# Side-chain requirements of a minibinder against a bacterial STAS domain-containing protein

The target was a bacterial STAS domain-containing protein with this sequence: MDEGRIQAVFEDGLFVLKLSGDVRLTLCATLDQQVQRVAAVEGLESVIIDLREATNVDSTALGFLAKLALAVRDRLVMPAQVVAAHPDVLTMLKVMGFDEVASVVDAGSLPEADQADLDGASCCNAPALNESQDDADASPQQEQELRGRILEAHRLLMCLNGHNRLEFQPLIELLESEEHRQPH

Its site combined a nonpolar patch, formed by strand residues Leu14 and Ile48 and loop residues Val77 and Met78, with acidic side chains in loops (Asp12, Glu45) and a helix (Asp114, Asp117).

The starting design was an 89-residue helical minibinder: QFMQAFKLYKAFKRELQAQGASPEEIEAVKNATKALNEDEALANDREAFVRYVMRALSDLDAEFAREFGERAFTQLKPHIDEYWARRRQ

Here is the predicted structure of the unmutated complex.
Amino acid sequence: MDEGRIQAVFEDGLFVLKLSGDVRLTLCATLDQQVQRVAAVEGLESVIIDLREATNVDSTALGFLAKLALAVRDRLVMPAQVVAAHPDVLTMLKVMGFDEVASVVDAGSLPEADQADLDGASCCNAPALNESQDDADASPQQEQELRGRILEAHRLLMCLNGHNRLEFQPLIELLESEEHRQPH
Amino acid sequence: QFMQAFKLYKAFKRELQAQGASPEEIEAVKNATKALNEDEALANDREAFVRYVMRALSDLDAEFAREFGERAFTQLKPHIDEYWARRRQ
């Protein structure tokens, strides 16, 4: 089972967010906490989103990664860097237009010295920030929060390119219809 | 390439701080680092980058820029050389 993991470190002006395994919408509350953290941190100089060990990133999680990059874009000395290795992840980043918010890099195209630099900066030894949670018994409040995160992520992705606008419009319309029918 | 550019920026910032640079002078080096990532002509020409940085500093405080150049160049040169050496790989 390729369980998704989130690790983060802030050191010497560099915020590194490492995502491993199968990164799905169930991790997005933790991702949003990192968005809030990095937006509030003082002395931020750059960001690395290290996806080299991610085997999948769903569109909701990608939306929150884009939210992170956008939240800090004007403070960075260089555009945030997203590094991925798995072909499916690289394809997802490309199709969803992630290059509009970050510099997308294929780890396979990096010289060994550059990968070693990333290994030195990466948070491989930091504890995982998320608990492994498959919420089979999610409450109505938790389900509403999940739908809200899905809406937020896809609204953001729709702003990145025309493909996303067309791809996600039906999902947005469906979820907005459900939102209006349910109490807040 | 990202880490090498970041290391170069940190080297400049460290030397600027050691010489009492103002926040504006540090901001100028941040802007030069952004330009390095956005302008291939600058990224492919080591001397153009150095001139860009020194001109930006001189526009703010010419005496500081001259003293910084004279005092910091020995410390900065290995980082500058490494960035363009790694870029050619």
């Amino acid at each position: 089972m390729d369980e998704g993991r989130i690790q983060a470190v802030f050191e010497d002006g560099l915020f590194v967010l490492k995502l491993s395994g199968d990164v799905r919408l169930t991790l997005c509350a933790t991702l949003d906490q990192q968005v809030q953290r990095v937006a509030a941190v003082e002395g931020l100089e750059s960001v690395i989103i290290d996806l080299r060990e991610a085997t999948n990133v769903d569109s909701t999680a990608l939306g929150f990664l884009a939210k992170l990059a956008l939240a800090v874009r004007d403070r960075l000395v260089m555009p945030a860097q997203v590094v991925a290795a798995h072909p499916d992840v690289l394809t997802m980043l490309k199709v969803m237009g992630f290059d509009e918010v970050a510099s997308v890099v294929d780890a396979g195209s990096l010289p060994e010295a550059d990968q070693a630099d990333l290994d030195g900066a990466s948070c491989c030894n930091a504890p995982a920030l998320n608990e492994s949670q498959d919420d089979a018994d999610a409450s109505p409040q938790q389900e509403q929060e999940l739908r809200g995160r899905i809406l937020e992520a896809h609204r953001l992705l729709m702003c990145l390119n025309g493909h996303n606008r067309l791809e996600f419009q039906p999902l947005i319309e469906l979820l907005e219809s459900e939102e209006h029918r349910q109490p807040h | 390439q990202f880490m090498q550019a970041f290391k170069l920026y940190k080297a400049f910032k460290r030397e600027l701080q050691a010489q009492g640079a103002s926040p504006e002078e540090i901001e100028a080096v941040k802007n030069a680092t952004k330009a390095l990532n956005e302008d291939e002509a600058l990224a492919n020409d080591r001397e153009a980058f150095v001139r860009y940085v020194m001109r930006a500093l001189s526009d703010l405080d010419a005496e500081f820029a001259r003293e910084f150049g004279e005092r910091a160049f020995t410390q900065l040169k290995p980082h500058i050389d490494e960035y363009w050496a790694r870029r050619r790989q």

Each round applied one or more replacements to the parent sequence, meaning the best design up to that point. All structures and outcomes were computed, with a predicted interface score standing in for an assay.

## Helix 2 and the chain ends

In the computational screen, round 1, p.Asn37Val, was predicted to leave binding essentially unchanged. Asn37, in binder helix 2, only grazed target Met78, whereas valine rested against it. The added nonpolar contact brought no evident advantage, and the replacement was not kept.

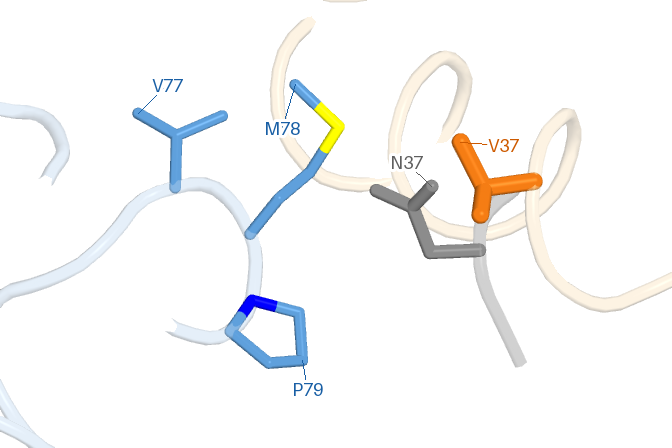
The p.Asn37Val replacement, with the old side chain in gray, the new one in orange, and target Val77, Met78 and Pro79 in blue. Only one of the repeated predictions is pictured each time, with dashes for its possible hydrogen bonds; the discussion ignores those that don't recur across predictions.

The interface score for round 2, p.Lys30Leu, was likely far worse than that of the parent sequence. Lys30 of binder helix 2 had lain against target Val77. The leucine variant could not be placed reliably on the target, so its contacts offered no explanation, although the length or charged tip of lysine may have mattered. Lysine was retained.

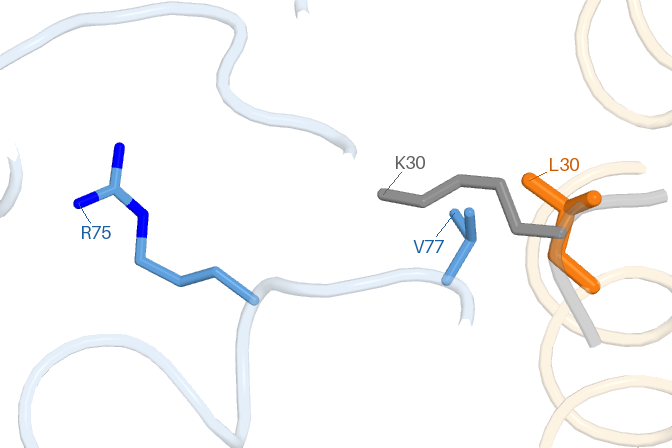
The p.Lys30Leu replacement beside target Arg75 and Val77.

In round 3, predicted binding by the p.Phe2Ser variant resembled that of the parent sequence. From the binder's N-terminal loop, Phe2 had touched target Ile48, Met78 and Gln81. Serine reached only Gln81, and binder Phe6 lost contact with target Leu14. The ring at position 2 thus seemed dispensable in this background, but serine offered no gain and was not adopted.

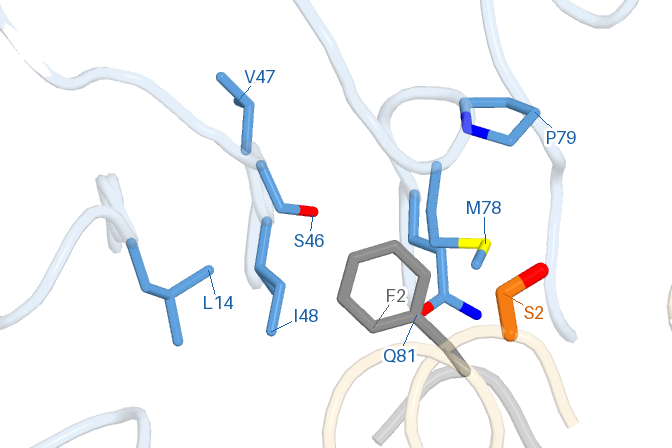
The p.Phe2Ser replacement among target residues including Ile48, Met78 and Gln81.

Round 4, p.Arg87Lys, was predicted to strengthen binding. Neither arginine nor lysine at this position in binder helix 5 made a lasting contact with the target, and both carry a positive charge, so the contacts did not explain the gain. The variant became the parent sequence.

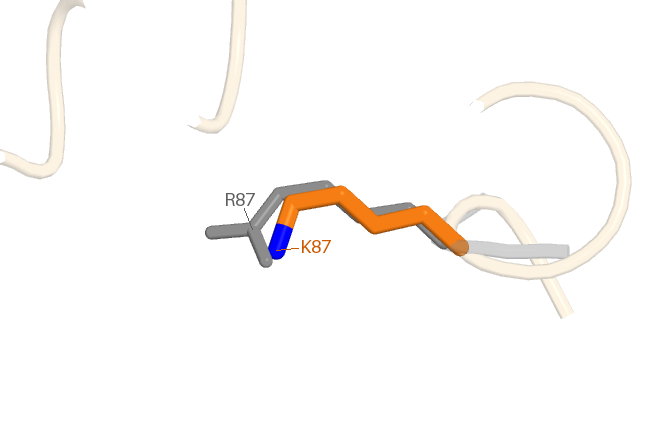
The p.Arg87Lys replacement, with no target residue near enough to be drawn.

## The binder face opposite target Glu45, Val77 and Met78

For round 5, p.Lys34Ala, the modelled interface was far worse than that of the parent sequence. Lys34 in binder helix 2 had leaned on target Val77, while alanine only brushed Val77 and Met78. Binder Met3 also parted from target Leu14, and binder Phe6 from target Val77. The long hydrocarbon stem of lysine probably covered a surface that a methyl group could not, and Lys34 stayed.

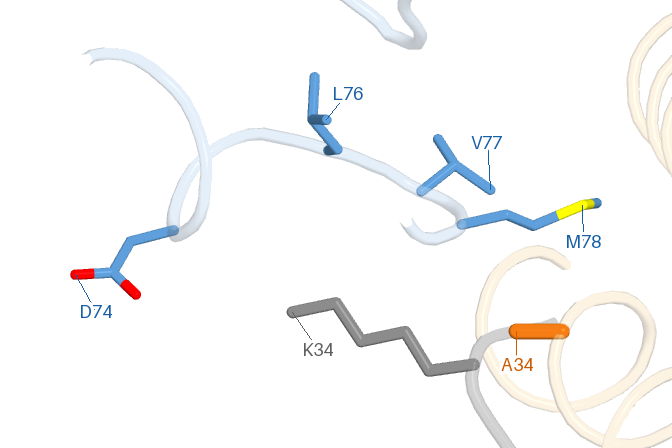
The p.Lys34Ala replacement facing target Asp74, Leu76, Val77 and Met78.

In round 6, computed binding by the p.Tyr9Trp+p.Ala11Ser variant trailed that of the parent sequence by a wide margin. Both positions lay in binder helix 1. Like tyrosine, tryptophan hydrogen-bonded to target Glu45 and lay against Glu45 and Val77, while neither residue at position 11 engaged the target consistently. The pair was discarded, and this round alone could not apportion the loss.

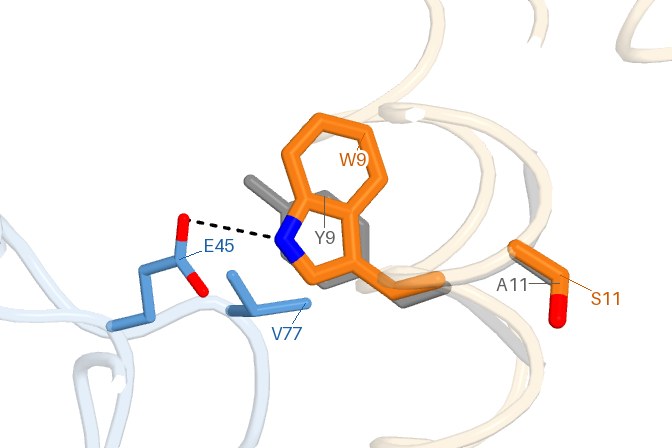
The p.Tyr9Trp+p.Ala11Ser replacements with target Glu45 and Val77.

Round 7, p.Tyr9Trp alone, was predicted to weaken binding greatly. The contacts of position 9 with target Glu45 and Val77 again persisted, but binder Met3 lost target Leu14 and Ala121, and binder Phe6 lost target Val77. The larger indole ring may have displaced neighbouring parts of the binder. Tryptophan was rejected, and its effect was enough to account for the preceding result.

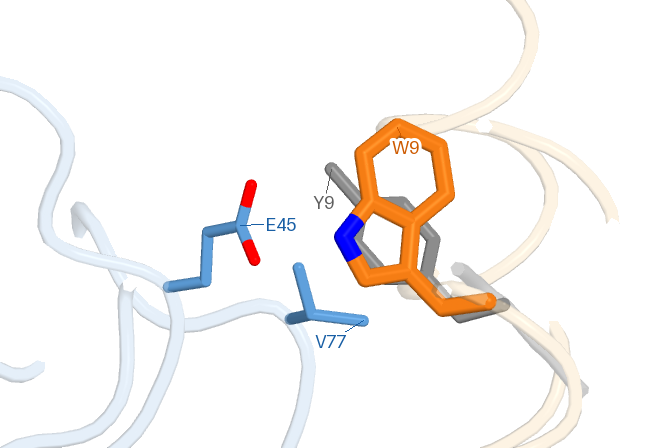
The single p.Tyr9Trp replacement with target Glu45 and Val77.

The interface in round 8, p.Thr33Ile, was predicted to be worse than that of the parent sequence. Thr33 in binder helix 2 had skimmed target Val77 and Met78. Isoleucine settled against Val77, but binder Phe6 lost its contact with that same residue. One nonpolar contact may have been gained at the expense of another in this background, and threonine was kept.

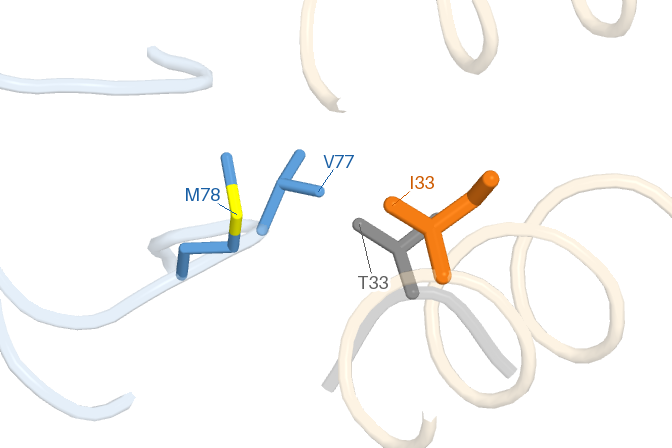
The p.Thr33Ile replacement opposite target Val77 and Met78.

Modelled binding by the p.Ala5Ile variant of round 9 fell behind that of the parent sequence. Both side chains, early in binder helix 1, rested on target Met78, but with isoleucine binder Phe6 again lost target Val77. A bulky, β-branched residue plausibly fitted this spot less well than a compact one, and it was not carried forward.

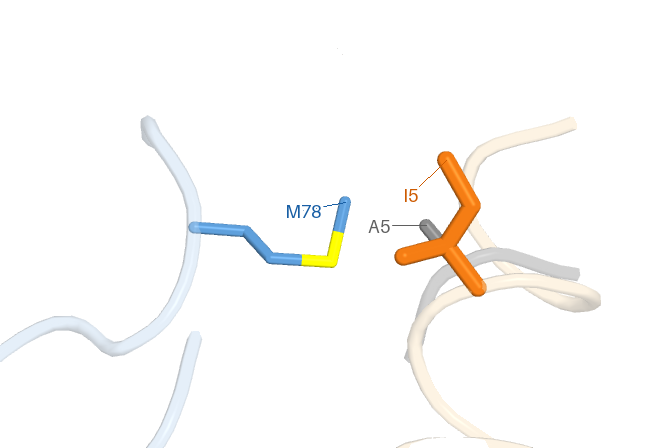
The p.Ala5Ile replacement against target Met78.

In round 10, p.Gln1Gly+p.Phe6Tyr was predicted to weaken binding. At the binder's N-terminus, Gln1 had scarcely reached target Asp114, whereas glycine hydrogen-bonded to it through its own backbone. In helix 1, Tyr6 retained the contacts of phenylalanine with target Leu14, Glu45, Ser46 and Met78 and added a hydrogen bond to the backbone of target Asp12. It gave up target Val77, which binder Thr33 now contacted. The new hydrogen bonds may not have repaid the cost of desolvating polar groups, but neither replacement was tested alone, and both were dropped.

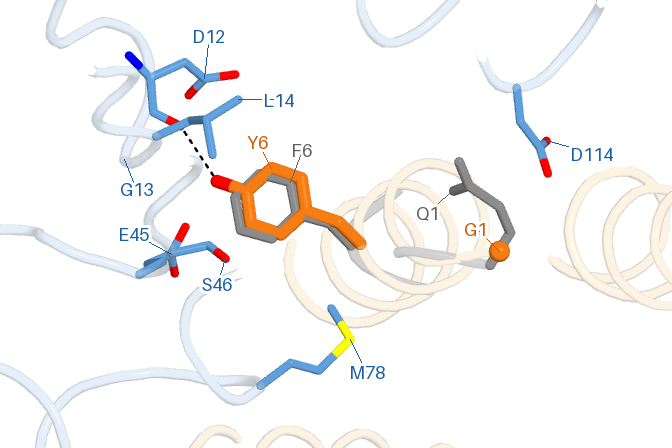
The p.Gln1Gly+p.Phe6Tyr replacements with target residues including Asp12, Leu14, Glu45, Met78 and Asp114.

The interface score for round 11, p.Ala5Pro+p.Tyr9Phe, was likely far better than that of the parent sequence. Proline, often tolerated in the first turn of a helix, sat on target Met78 as alanine had. Phe9 stayed against target Glu45 and Val77 without tyrosine's hydrogen bond to Glu45. The binder's N-terminal contacts also shifted: Phe2 left target Met78 and gained Val83, Leu110 and Asp114, while Met3 released target Leu14 and Ala121. Both replacements entered the parent sequence, although this round could not separate their contributions.

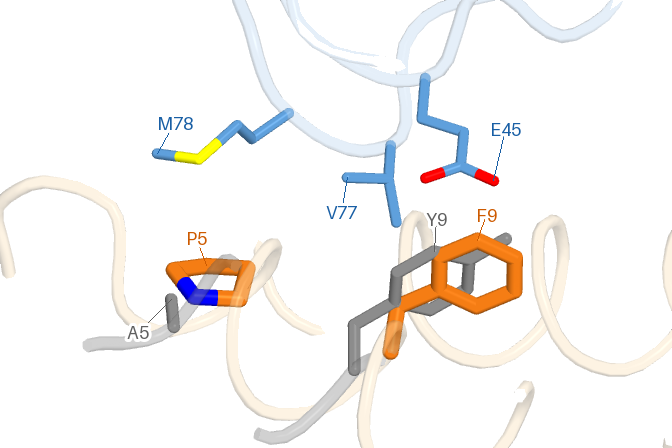
The p.Ala5Pro+p.Tyr9Phe replacements with target Glu45, Val77 and Met78.

In round 12, expected binding by the p.Asn37Trp variant was close to that of the parent sequence. Binder Asn37 by now formed a hydrogen bond to the backbone of target Val77 and touched Met78 and Pro79. Tryptophan kept the packing but not the bond, and binder Thr33 lost target Val77. The broader ring may have offset these losses, but without a net gain asparagine remained.

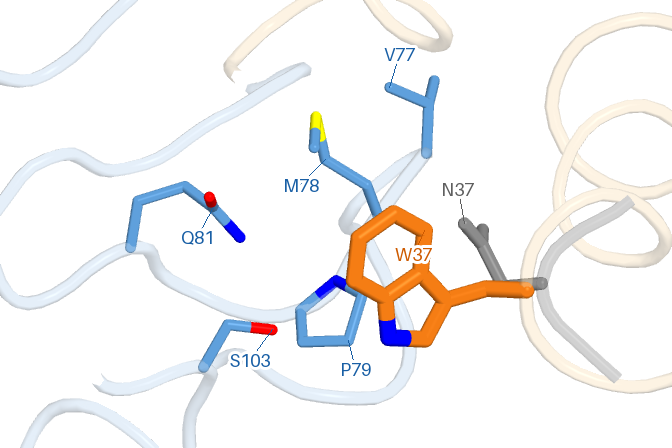
The p.Asn37Trp replacement near target Val77, Met78, Pro79, Gln81 and Ser103.

Round 13, the reversion p.Pro5Ala, was predicted to leave binding about the same. Either residue contacted target Met78, and with alanine binder Met3 gained target Gln81. Proline stayed in the parent sequence, but its dispensability pointed to p.Tyr9Phe as the main source of the gain in round 11. Position 9 apparently suited a smaller, wholly nonpolar ring better than tyrosine or tryptophan, even though both of those could hydrogen-bond to target Glu45.

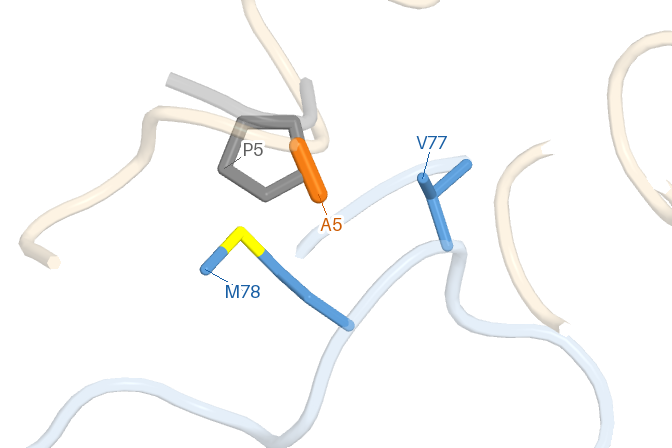
The p.Pro5Ala replacement beside target Val77 and Met78.

For round 14, p.Pro5Ala+p.Thr33Ile, the computed interface was roughly equal to that of the parent sequence. Binder position 5 still met target Met78, and position 33 still met target Val77. Isoleucine had been unfavourable alongside binder Tyr9 in round 8 but was tolerated alongside Phe9, suggesting that its effect depended on the neighbouring packing. The pair was not adopted.

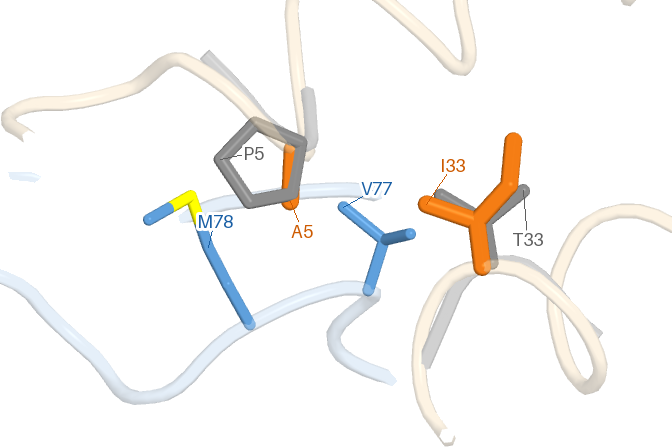
The p.Pro5Ala+p.Thr33Ile replacements with target Val77 and Met78.

## Around the target's acidic residues

In the computational screen, round 15, p.Arg86Asn, was predicted to make little difference to binding. Arg86 of binder helix 5 had formed a salt bridge with target Asp114, whereas asparagine had no persistent partner. Binder Met3 took over target Gln81 from Phe2, and binder Phe6 and Lys7 lost packing against target Leu14 and Asp117, respectively. The salt bridge seemed to contribute little, although arginine was left in place.

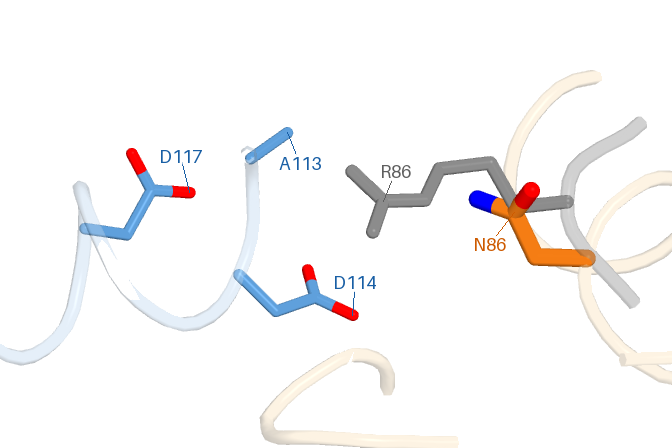
The p.Arg86Asn replacement near target Ala113, Asp114 and Asp117.

Round 16, p.Phe2Tyr, was predicted to leave binding much as it was. Binder Phe2 had nestled among target Gln81, Val83, Leu110, Asp114 and Leu118, while tyrosine touched Val105, Leu110 and Asp114. Binder Lys7 gained a salt bridge to target Asp114 but lost packing against Asp117, binder Met3 gained target Gln81, and binder Phe6 lost target Leu14. These exchanges appeared to cancel, and phenylalanine was retained.

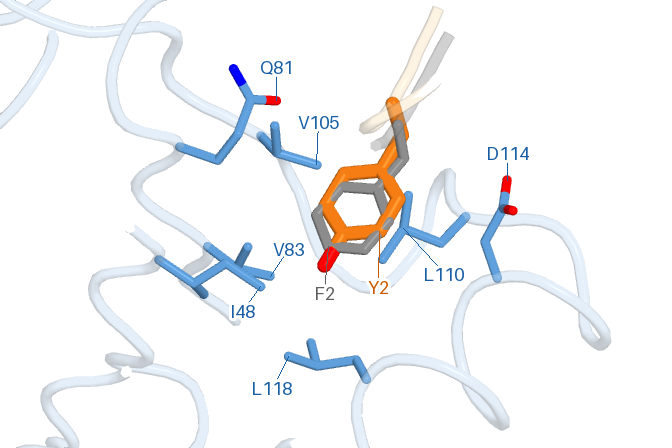
The p.Phe2Tyr replacement among target residues including Val83, Val105, Leu110 and Asp114.

The modelled interface for round 17, p.Thr33Arg, was far worse than that of the parent sequence. Binder Thr33 had rested on target Val77, but arginine instead hydrogen-bonded to the backbone of target Asp12 and formed a salt bridge with Glu45. Binder Lys10 lost those very interactions, and binder Lys30 lost its hydrogen bond to the backbone of target Leu44. Arginine probably competed for partners that were already served, at a cost that a new contact between binder Arg86 and target Ala113 did not recover. It was rejected.

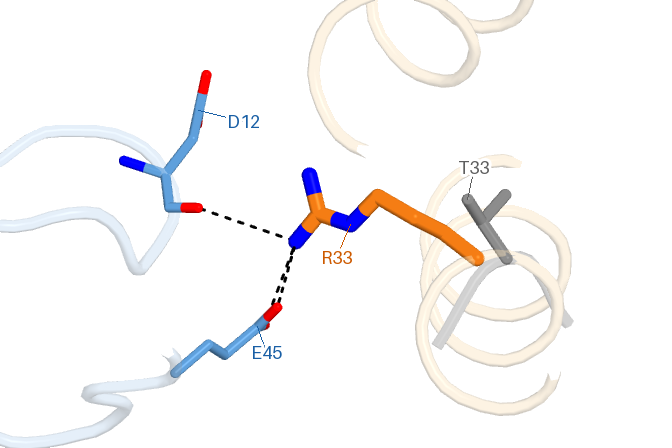
The p.Thr33Arg replacement with target Asp12 and Glu45, the old binder being superimposed on the new pose.

In round 18, predicted binding by the p.Arg86Leu variant resembled that of the parent sequence. Leucine forfeited the salt bridge to target Asp114 and found no stable contact of its own. Binder Met3 gained target Gln81, while binder Lys7 lost packing against target Asp117. As with asparagine, the ion pair appeared expendable, perhaps because water competed for its charges. The parent sequence was unchanged.

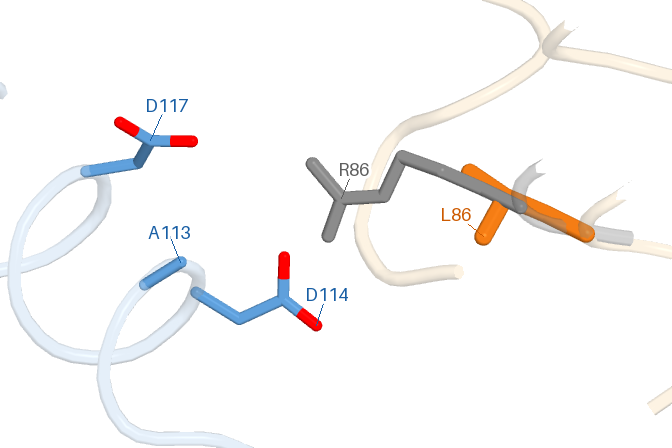
The p.Arg86Leu replacement near target Ala113, Asp114 and Asp117.

## The interface as a whole

The best design overall was p.Ala5Pro+p.Tyr9Phe+p.Arg87Lys. Its interface was modelled with confidence, and it was predicted to bind far better than the starting design. Its sequence was: QFMQPFKLFKAFKRELQAQGASPEEIEAVKNATKALNEDEALANDREAFVRYVMRALSDLDAEFAREFGERAFTQLKPHIDEYWARKRQ

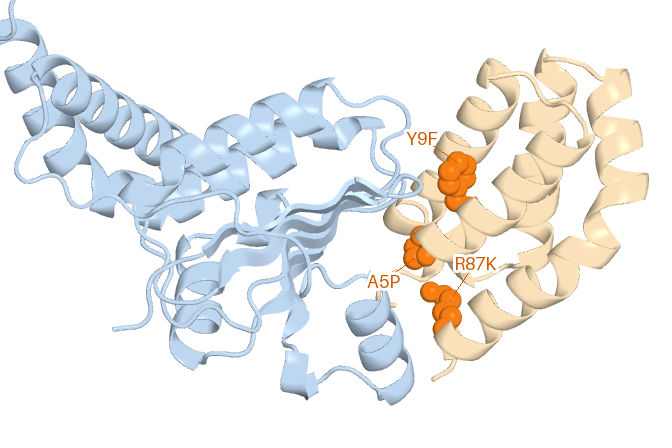
The whole final complex, with the target in pale blue, the binder in pale orange, and side chains that differ from the start as orange spheres.

The predictions favoured a binder whose first two helices fitted closely around target Glu45, Val77 and Met78. Binder position 9 was best served by phenylalanine, less well by tyrosine and poorly by tryptophan. Position 5 suited compact alanine or proline against target Met78, and Phe6 covered target Leu14, Glu45 and Ser46, although it was never varied alone. Lysine was strongly preferred over leucine at binder position 30 and over alanine at 34. In the final model, both lysines lay against target Val77 and hydrogen-bonded to the target backbone, Lys30 at Leu44 and Arg75 and Lys34 at Asp74.

Around this centre, binder Lys7, Lys10 and Lys13 paired with the target's acidic residues, though none was tested directly, and Lys87 was favoured for reasons the contacts did not reveal. Binder positions 2, 37 and 86 tolerated quite different side chains. The predictions argued against excess bulk at positions 5 and 9, against shortening the helix 2 lysines, and against a long cation at position 33, where threonine sufficed. An added hydrogen bond or salt bridge gave no assurance of better predicted binding, especially when neighbouring residues lost their own contacts.